# Tuning a minibinder against a Parcubacteria ACT domain

The target is an ACT domain-containing protein from the Parcubacteria group.

Target sequence: MTASLTIYTENKPAVIARIANLLRKRNISIEAIHADTKKMVARVYGAKASVIEIIAEFKDEHQCENVARQIERLINVLKVNSKIKF

Starting binder: NEEEEEGEFKEEDGRMSYTGPMSDRVLLAVLKYYGEILKRRKNPDFDIEEFEEALQEFIDDIEN

Predicted complex (target, then binder):
């Protein structure tokens, strides 16, 4: 099952390496990464945020939701949205 | 497993993108590339030392 995770972070790009390692440790195959290179391209709850989008293969919808919640617990992650792709 | 990537790197309109298969080594290369872009842009909110520390943690994990 292919899904996209849209991750809104405070302006702390180091979080991308932590997200990548989290996915790698769970044996999740990453198919694409899109990450902001400019400061502050979105707003979440009135705060400035950088956006990371990761497209990956998940075993099922439950794994995807579980991973999204784990990413949300990382320091400097404001919000994670997931969307199933085909 | 060298520095050769099978996917496609893009840097457009303030975003870095990589699409393609990502082994541990490719993923590391993508992360390093992202860091180099951020260094080049000299973003005052970008903490280079924090990024490199996080990247080193990633490197340590794939080597163990």
């Amino acid at each position: 099952m292919t899904a996209s995770l849209t991750i809104y972070t405070e302006n702390k790009p180091a979080v991308i390496a932590r997200i990548a390692n989290l996915l790698r440790k769970r044996n999740i195959s990453i198919e694409a990464i899109h990450a902001d290179t400019k400061k502050m391209v979105a707003r979440v709850y009135g705060a400035k945020a950088s956006v990371i989008e990761i497209i990956a293969e998940f075993k099922d919808e439950h794994q995807c939701e579980n991973v999204a919640r784990q990413i949300e617990r990382l320091i400097n992650v404001l919000k994670v949205n997931s969307k199933i792709k085909f | 497993n060298e520095e050769e990537e099978e996917g496609e790197f893009k840097e457009e309109d303030g975003r870095m993108s990589y699409t393609g298969p990502m082994s541990d080594r490719v993923l590391l290369a993508v992360l390093k590339y992202y860091g180099e872009i951020l260094k080049r842009r000299k973003n005052p909110d970008f903490d280079i030392e924090e990024f490199e520390e996080a990247l080193q943690e990633f490197i340590d994990d794939i080597e163990n």

All structures here are computer models, and every binding outcome is a prediction drawn from them rather than a measurement.

## Step 1: E2L and R41V

With E2L and R41V in the binder, predicted affinity increases. Loop position 2 makes no lasting target contact as either residue. Arg41, in the first helix, hydrogen-bonds to the target's Thr37, which the shorter valine only grazes. These contacts don't explain the gain, but both replacements enter the working design.

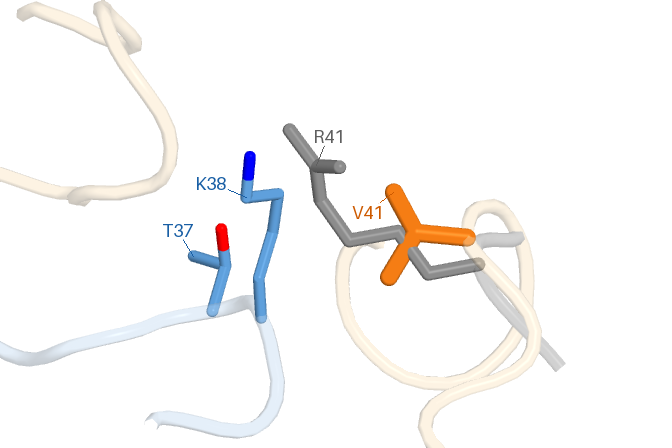
R41V beside target Thr37 and Lys38, with the old side chain gray, the new one orange and target residues blue. Only one of the repeated predictions is pictured each time, with dashes for its possible hydrogen bonds; the description keeps to bonds found in a majority of the models.

## Step 2: Y18E and P44Y

Y18E and P44Y bring a large predicted loss. Binder Tyr18 sits in the second strand, whose backbone pairs with target Ile33, while loop residue Pro44 rests against target Lys39. The variant cannot be placed reliably on the target, so its contacts are unknown. Charging the strand or removing a rigid proline could each be disruptive. Neither replacement is kept.

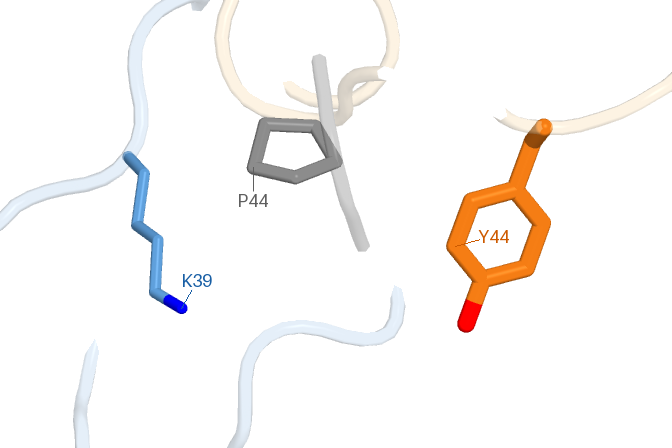
P44Y near target Lys39, with the variant overlaid on the earlier design's pose.

## Step 3: Y18F and L38Y

Y18F with L38Y is expected to reduce affinity sharply, and the pair is dropped. Phe18 preserves the backbone bond to target Ile33. In the first helix, Tyr38 keeps leucine's contacts with target Pro13 and Thr37 and adds hydrogen bonds to Lys12 and the Asp36 backbone. However, binder Tyr34 loses its own bond to that backbone, and binder Arg15 its salt bridge to Asp36. The bulkier ring may displace a better-placed neighbor.

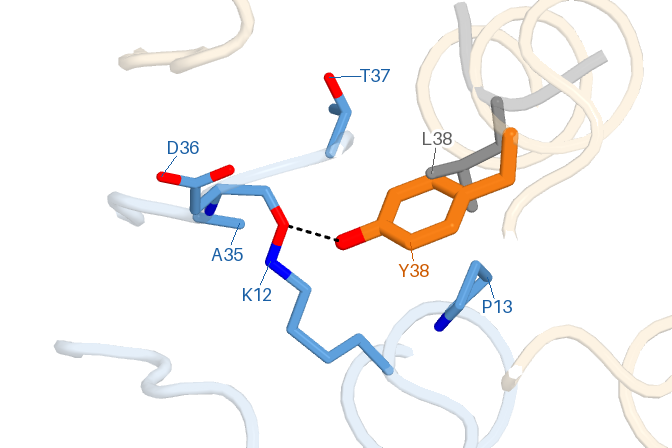
L38Y among target Lys12, Pro13, Ala35, Asp36 and Thr37.

## Step 4: S17T and N43D

Predicted affinity decreases with S17T and N43D. On the strand, threonine reproduces serine's hydrogen bond to target His34. The visible loss is in the loop after the first helix, where Asn43 bonds to the backbone of target Thr37 and Asp43 does not, perhaps because a carboxylate cannot donate a hydrogen bond as an amide can. The working design stays as it is.

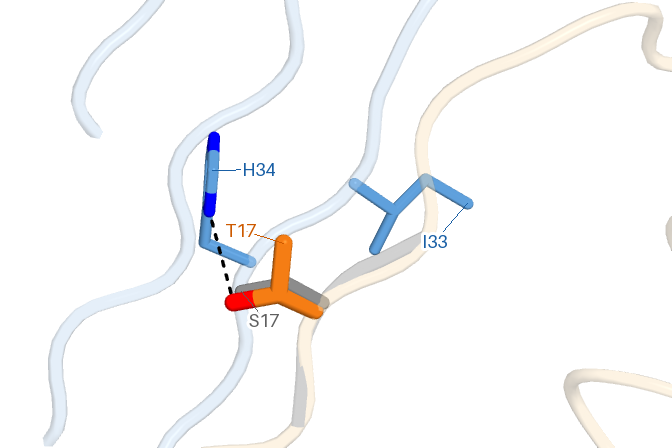
S17T next to target Ile33 and His34.

## Step 5: M16F and L38A

M16F and L38A give a predicted loss and are set aside. Strand position 16 keeps its backbone bond to target Ala35, and Ala38 still touches target Pro13 and Thr37, though with less nonpolar surface to offer. As in step 3, binder Tyr34 and Arg15 lose their polar links to target Asp36, suggesting that this corner is sensitive to side-chain size.

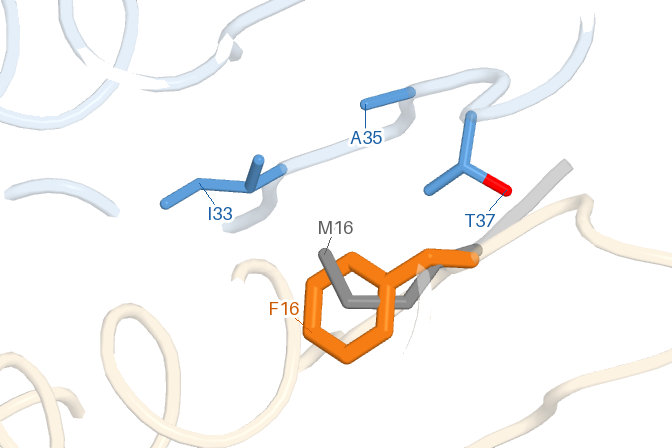
M16F with target Ile33, Ala35 and Thr37.

## Step 6: G14L and M16A

After G14L and M16A, predicted affinity decreases steeply. Binder Gly14, just before the strand, hydrogen-bonds through its backbone to target Thr37, whereas Leu14 makes no stable contact. Glycine may allow a turn that leucine resists. Ala16 still pairs with target Ala35, but binder Tyr34 lets go of Asp36 and binder Ile37 of Thr37. Both replacements are discarded.

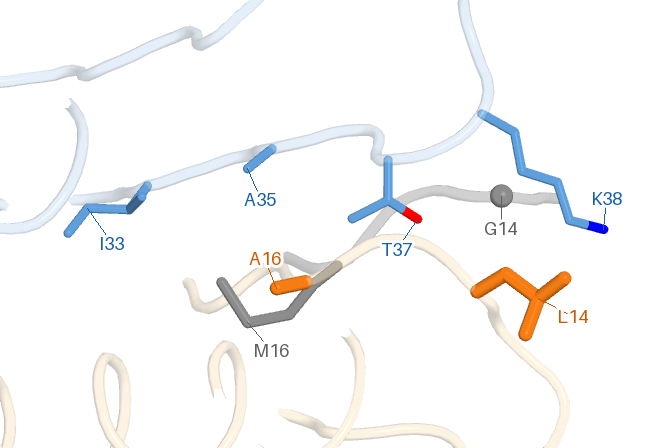
G14L and M16A alongside target Ile33, Ala35, Thr37 and Lys38.

## Step 7: S17G and E50W

S17G and E50W leave predicted affinity essentially unchanged. Glycine gives up the strand's side-chain hydrogen bond to target His34. Just before the second helix, Glu50 touches only target Ala14, while the broad tryptophan also reaches Lys12, Val15 and Arg18. The effects may cancel, or both may be small. Neither replacement is adopted.

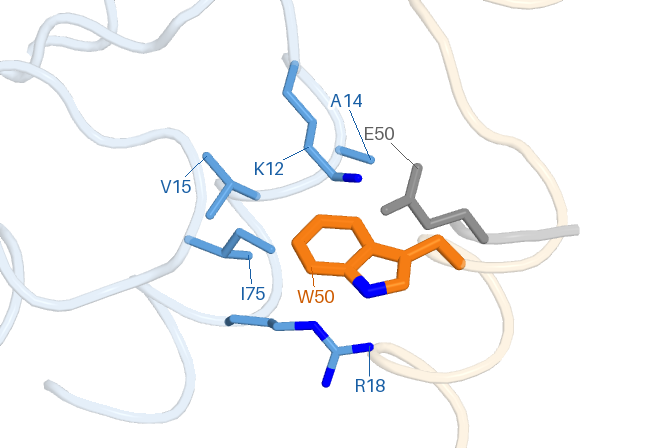
E50W with target Lys12, Ala14, Val15, Arg18 and Ile75.

## Step 8: M22A and E50D

M22A and E50D produce a predicted gain. Met22, in the loop after the strand, lies along the target from Ile30 to Ile33, while alanine touches only Ile30. Asp50 merely brushes target Lys12, Ala14 and Arg18. Elsewhere, binder Tyr34 gains target Pro13, and binder Leu27 shifts from target Ala20 to Arg24. Smaller side chains may let the binder settle differently, though neither replacement can be credited alone. Both join the working design.

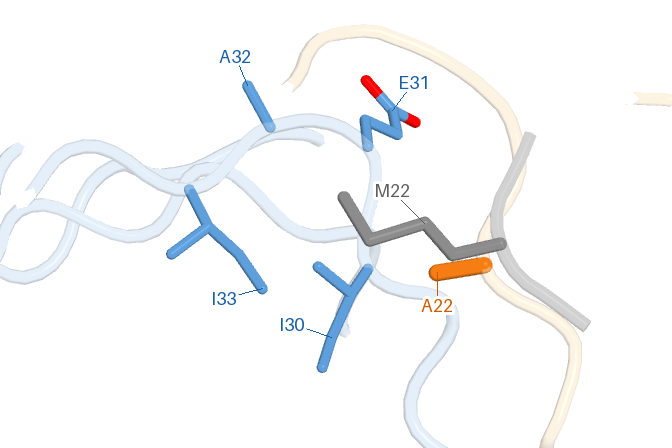
M22A facing target Ile30, Glu31, Ala32 and Ile33.

## Step 9: M16F and D45N

The pairing of M16F and D45N is expected to reduce affinity. Phe16 retains the strand bond to target Ala35. Loop residue Asp45 touches target Met40 and forms a salt bridge with Lys48, and neutral asparagine trades both for a hydrogen bond to Asn11. The contacts that binder Leu27 and Tyr34 gained in step 8 also disappear. The working design is unchanged.

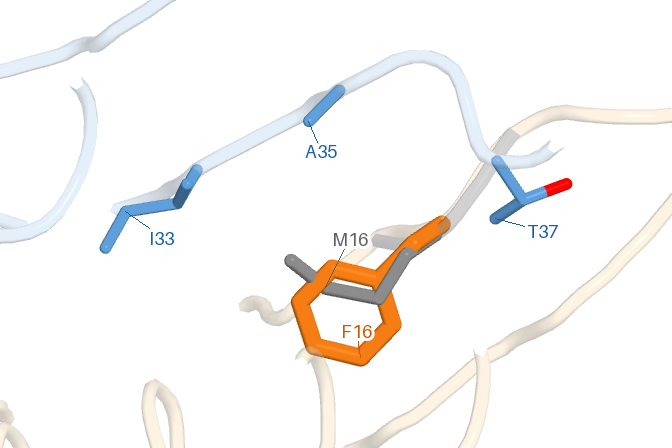
M16F near target Ile33, Ala35 and Thr37.

## Step 10: M16F and D61S

Combining M16F with D61S leads to a predicted loss, so neither is carried forward. In the second helix, Asp61 hydrogen-bonds to target Asn21 and pairs its charge with Lys25. Serine offers only a hydrogen bond to Arg24, probably a poorer match for this basic surface. Phe16 keeps its backbone pairing, but binder Tyr34 slips off target Pro13 and Thr37.

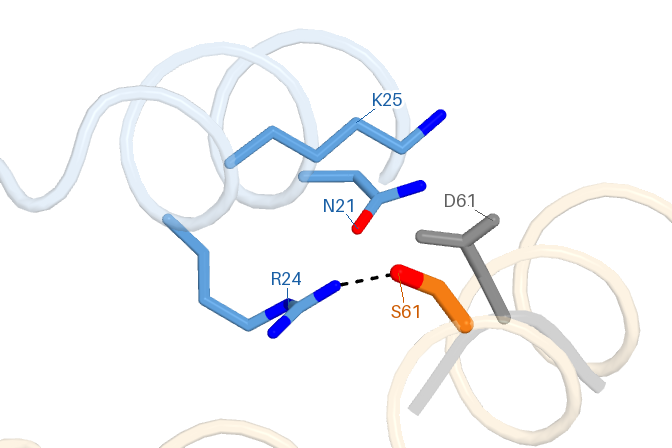
D61S beside target Asn21, Arg24 and Lys25.

## Step 11: M16F and E57D

With M16F and E57D, predicted affinity decreases, and the pair is rejected. Glu57, in the second helix, forms a salt bridge with target Arg18 that the shorter aspartate does not. Phe16 still bonds to target Ala35, while binder Tyr34 again loses Pro13 and Thr37. The recurring losses with Phe16 suggest that its ring fits less well than flexible methionine, although it never appears alone.

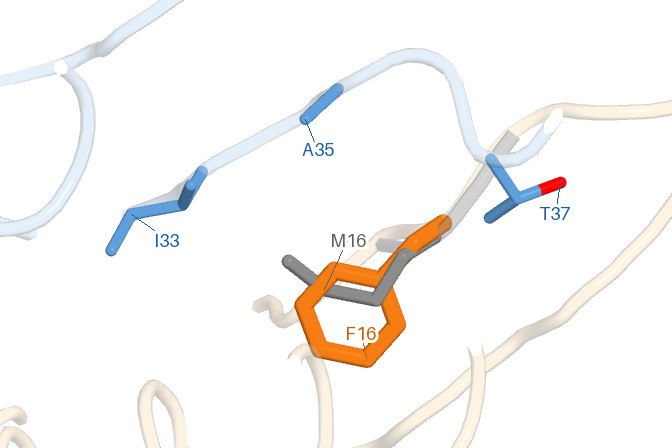
M16F shown with target Ile33, Ala35 and Thr37.

## Step 12: N43Y and F46E

N43Y and F46E result in a predicted loss. Tyr43 keeps the hydrogen bond that asparagine now makes to the backbone of target Lys38, and adds contacts with Asn11, Pro13 and Lys39. Farther along the loop, Phe46 nestles among target Pro13, Asp36, Thr37, Met40 and Ser50, but glutamate holds none of them. Losing that aromatic anchor is the likelier cause. Neither replacement stays.

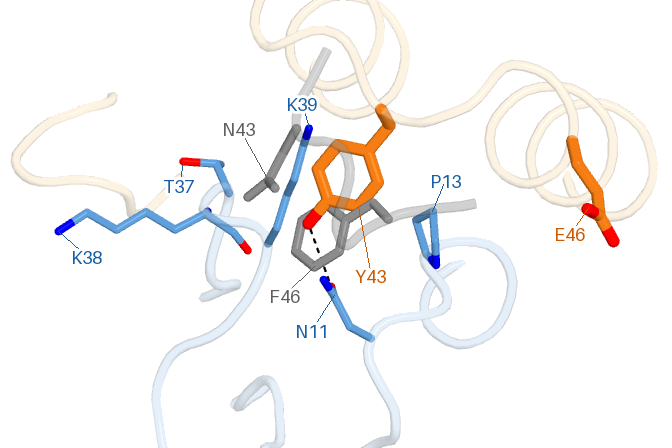
N43Y and F46E with target Asn11, Pro13, Thr37, Lys38 and Lys39, the old binder overlaid on the new pose.

## Step 13: M16L and D45E

M16L and D45E are expected to reduce affinity substantially and are not retained. Leu16 maintains the backbone bond to target Ala35. Glu45 keeps the salt bridge to target Lys48 and exchanges the Met40 contact for a backbone bond to Asn11, while binder Ser17 sits less snugly against target His34. Such modest shifts don't explain the size of the loss.

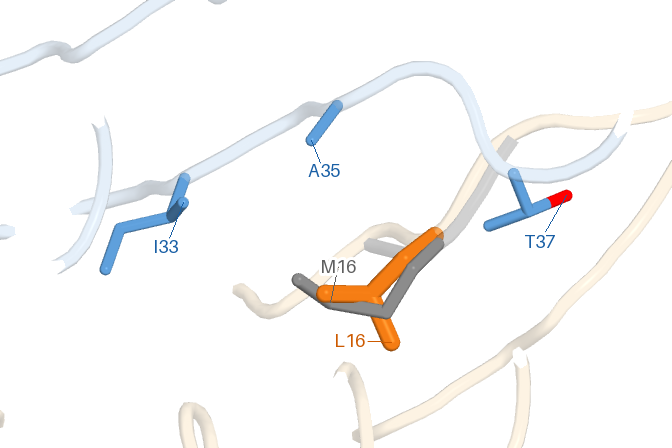
M16L beside target Ile33, Ala35 and Thr37.

## Step 14: Y34E and V41A

A large predicted loss follows Y34E and V41A, both in the first helix. Binder Tyr34 lies against target Pro13, Ile16, Ala35 and Thr37 and hydrogen-bonds to the Asp36 backbone, while Val41 touches target Lys38. No trustworthy binding arrangement emerges for the variant, plausibly because glutamate puts a charge in a largely nonpolar site. The working design stands.

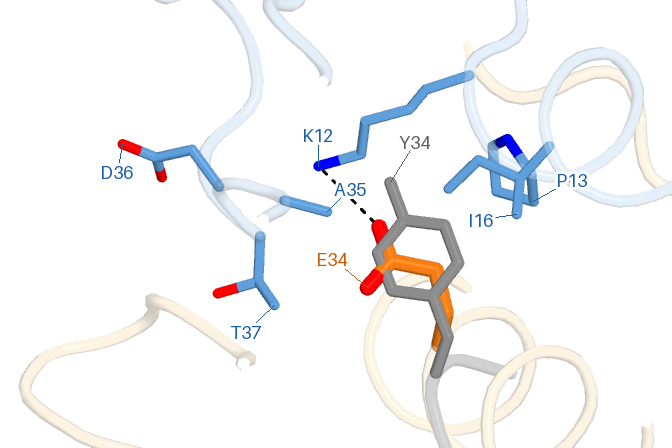
Y34E among target Lys12, Pro13, Ile16, Ala35, Asp36 and Thr37.

## Step 15: Y34G and D50Y

Under Y34G and D50Y, predicted affinity decreases drastically, and both are dropped. The variant's position on the target is too uncertain to read contacts from. Glycine removes the Tyr34 ring and tends to weaken a helix. Binder Asp50 only skims the target, and step 7 accommodated tryptophan there, so position 34 is the stronger suspect.

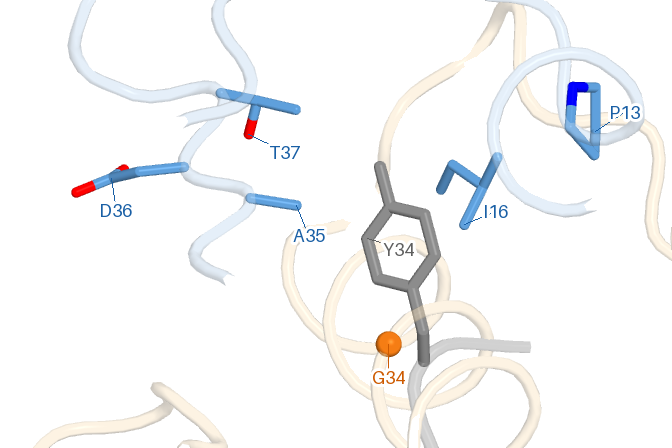
Y34G with target Pro13, Ile16, Ala35, Asp36 and Thr37.

## Step 16: R15S and N43D

R15S and N43D cause a large predicted loss and are left out. Strand residue Arg15 lies against target His34 and forms a salt bridge with Glu53, whereas serine only touches Asp36. Asp43 loses the bond to the backbone of target Lys38, echoing step 4, and binder Tyr34 loses its bond to Asp36. Weakening strand and loop together may loosen this whole end of the interface.

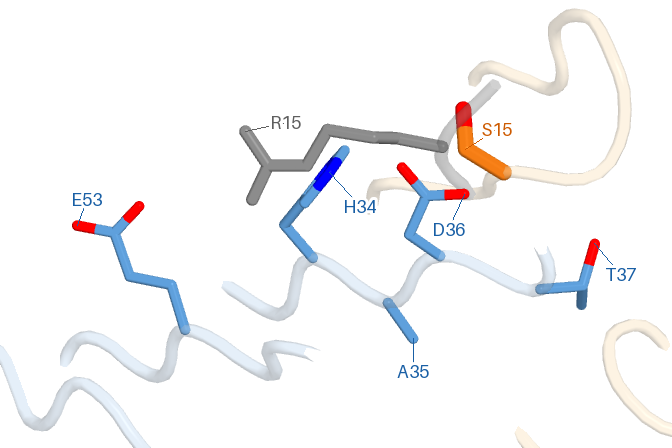
R15S near target His34, Ala35, Asp36, Thr37 and Glu53.

## What this target wants

The best design is the one from step 8, carrying E2L, M22A, R41V and E50D. Its interface is modeled with confidence, and it shows a large predicted gain over the start.

Final binder: NLEEEEGEFKEEDGRMSYTGPASDRVLLAVLKYYGEILKRVKNPDFDIEDFEEALQEFIDDIEN

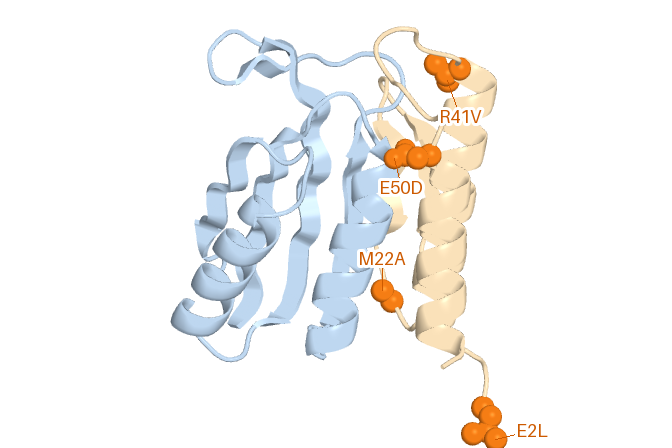
The final complex, with the target pale blue, the binder pale orange and side chains that differ from the start as orange spheres.

The predictions favor a binder that pairs its backbone with the target's edge from Glu31 to Thr37, keeping Gly14, Arg15, Met16 and Tyr18. They also favor aromatic Tyr34 and Phe46, with midsized Leu38, around the target's Pro13 and Thr37. Binder Leu27, Leu31, Phe51 and Phe58 cover the target's helix, though they go untested.

Around that core, the models prefer acids that reach the target's basic residues: Asp45 for Lys48, Glu57 for Arg18 and Asp61 for Lys25. Position 43 appears to want a hydrogen-bond donor such as asparagine, while smaller side chains are accepted at 22, 41 and 50.

Because replacements come in pairs, these preferences are inferences. The predictions argue against removing the rings at 34 or 46, replacing Gly14 or Met16, resizing Leu38, or putting an acid at 18 or 43. Extra contacts alone are no guarantee of higher predicted affinity.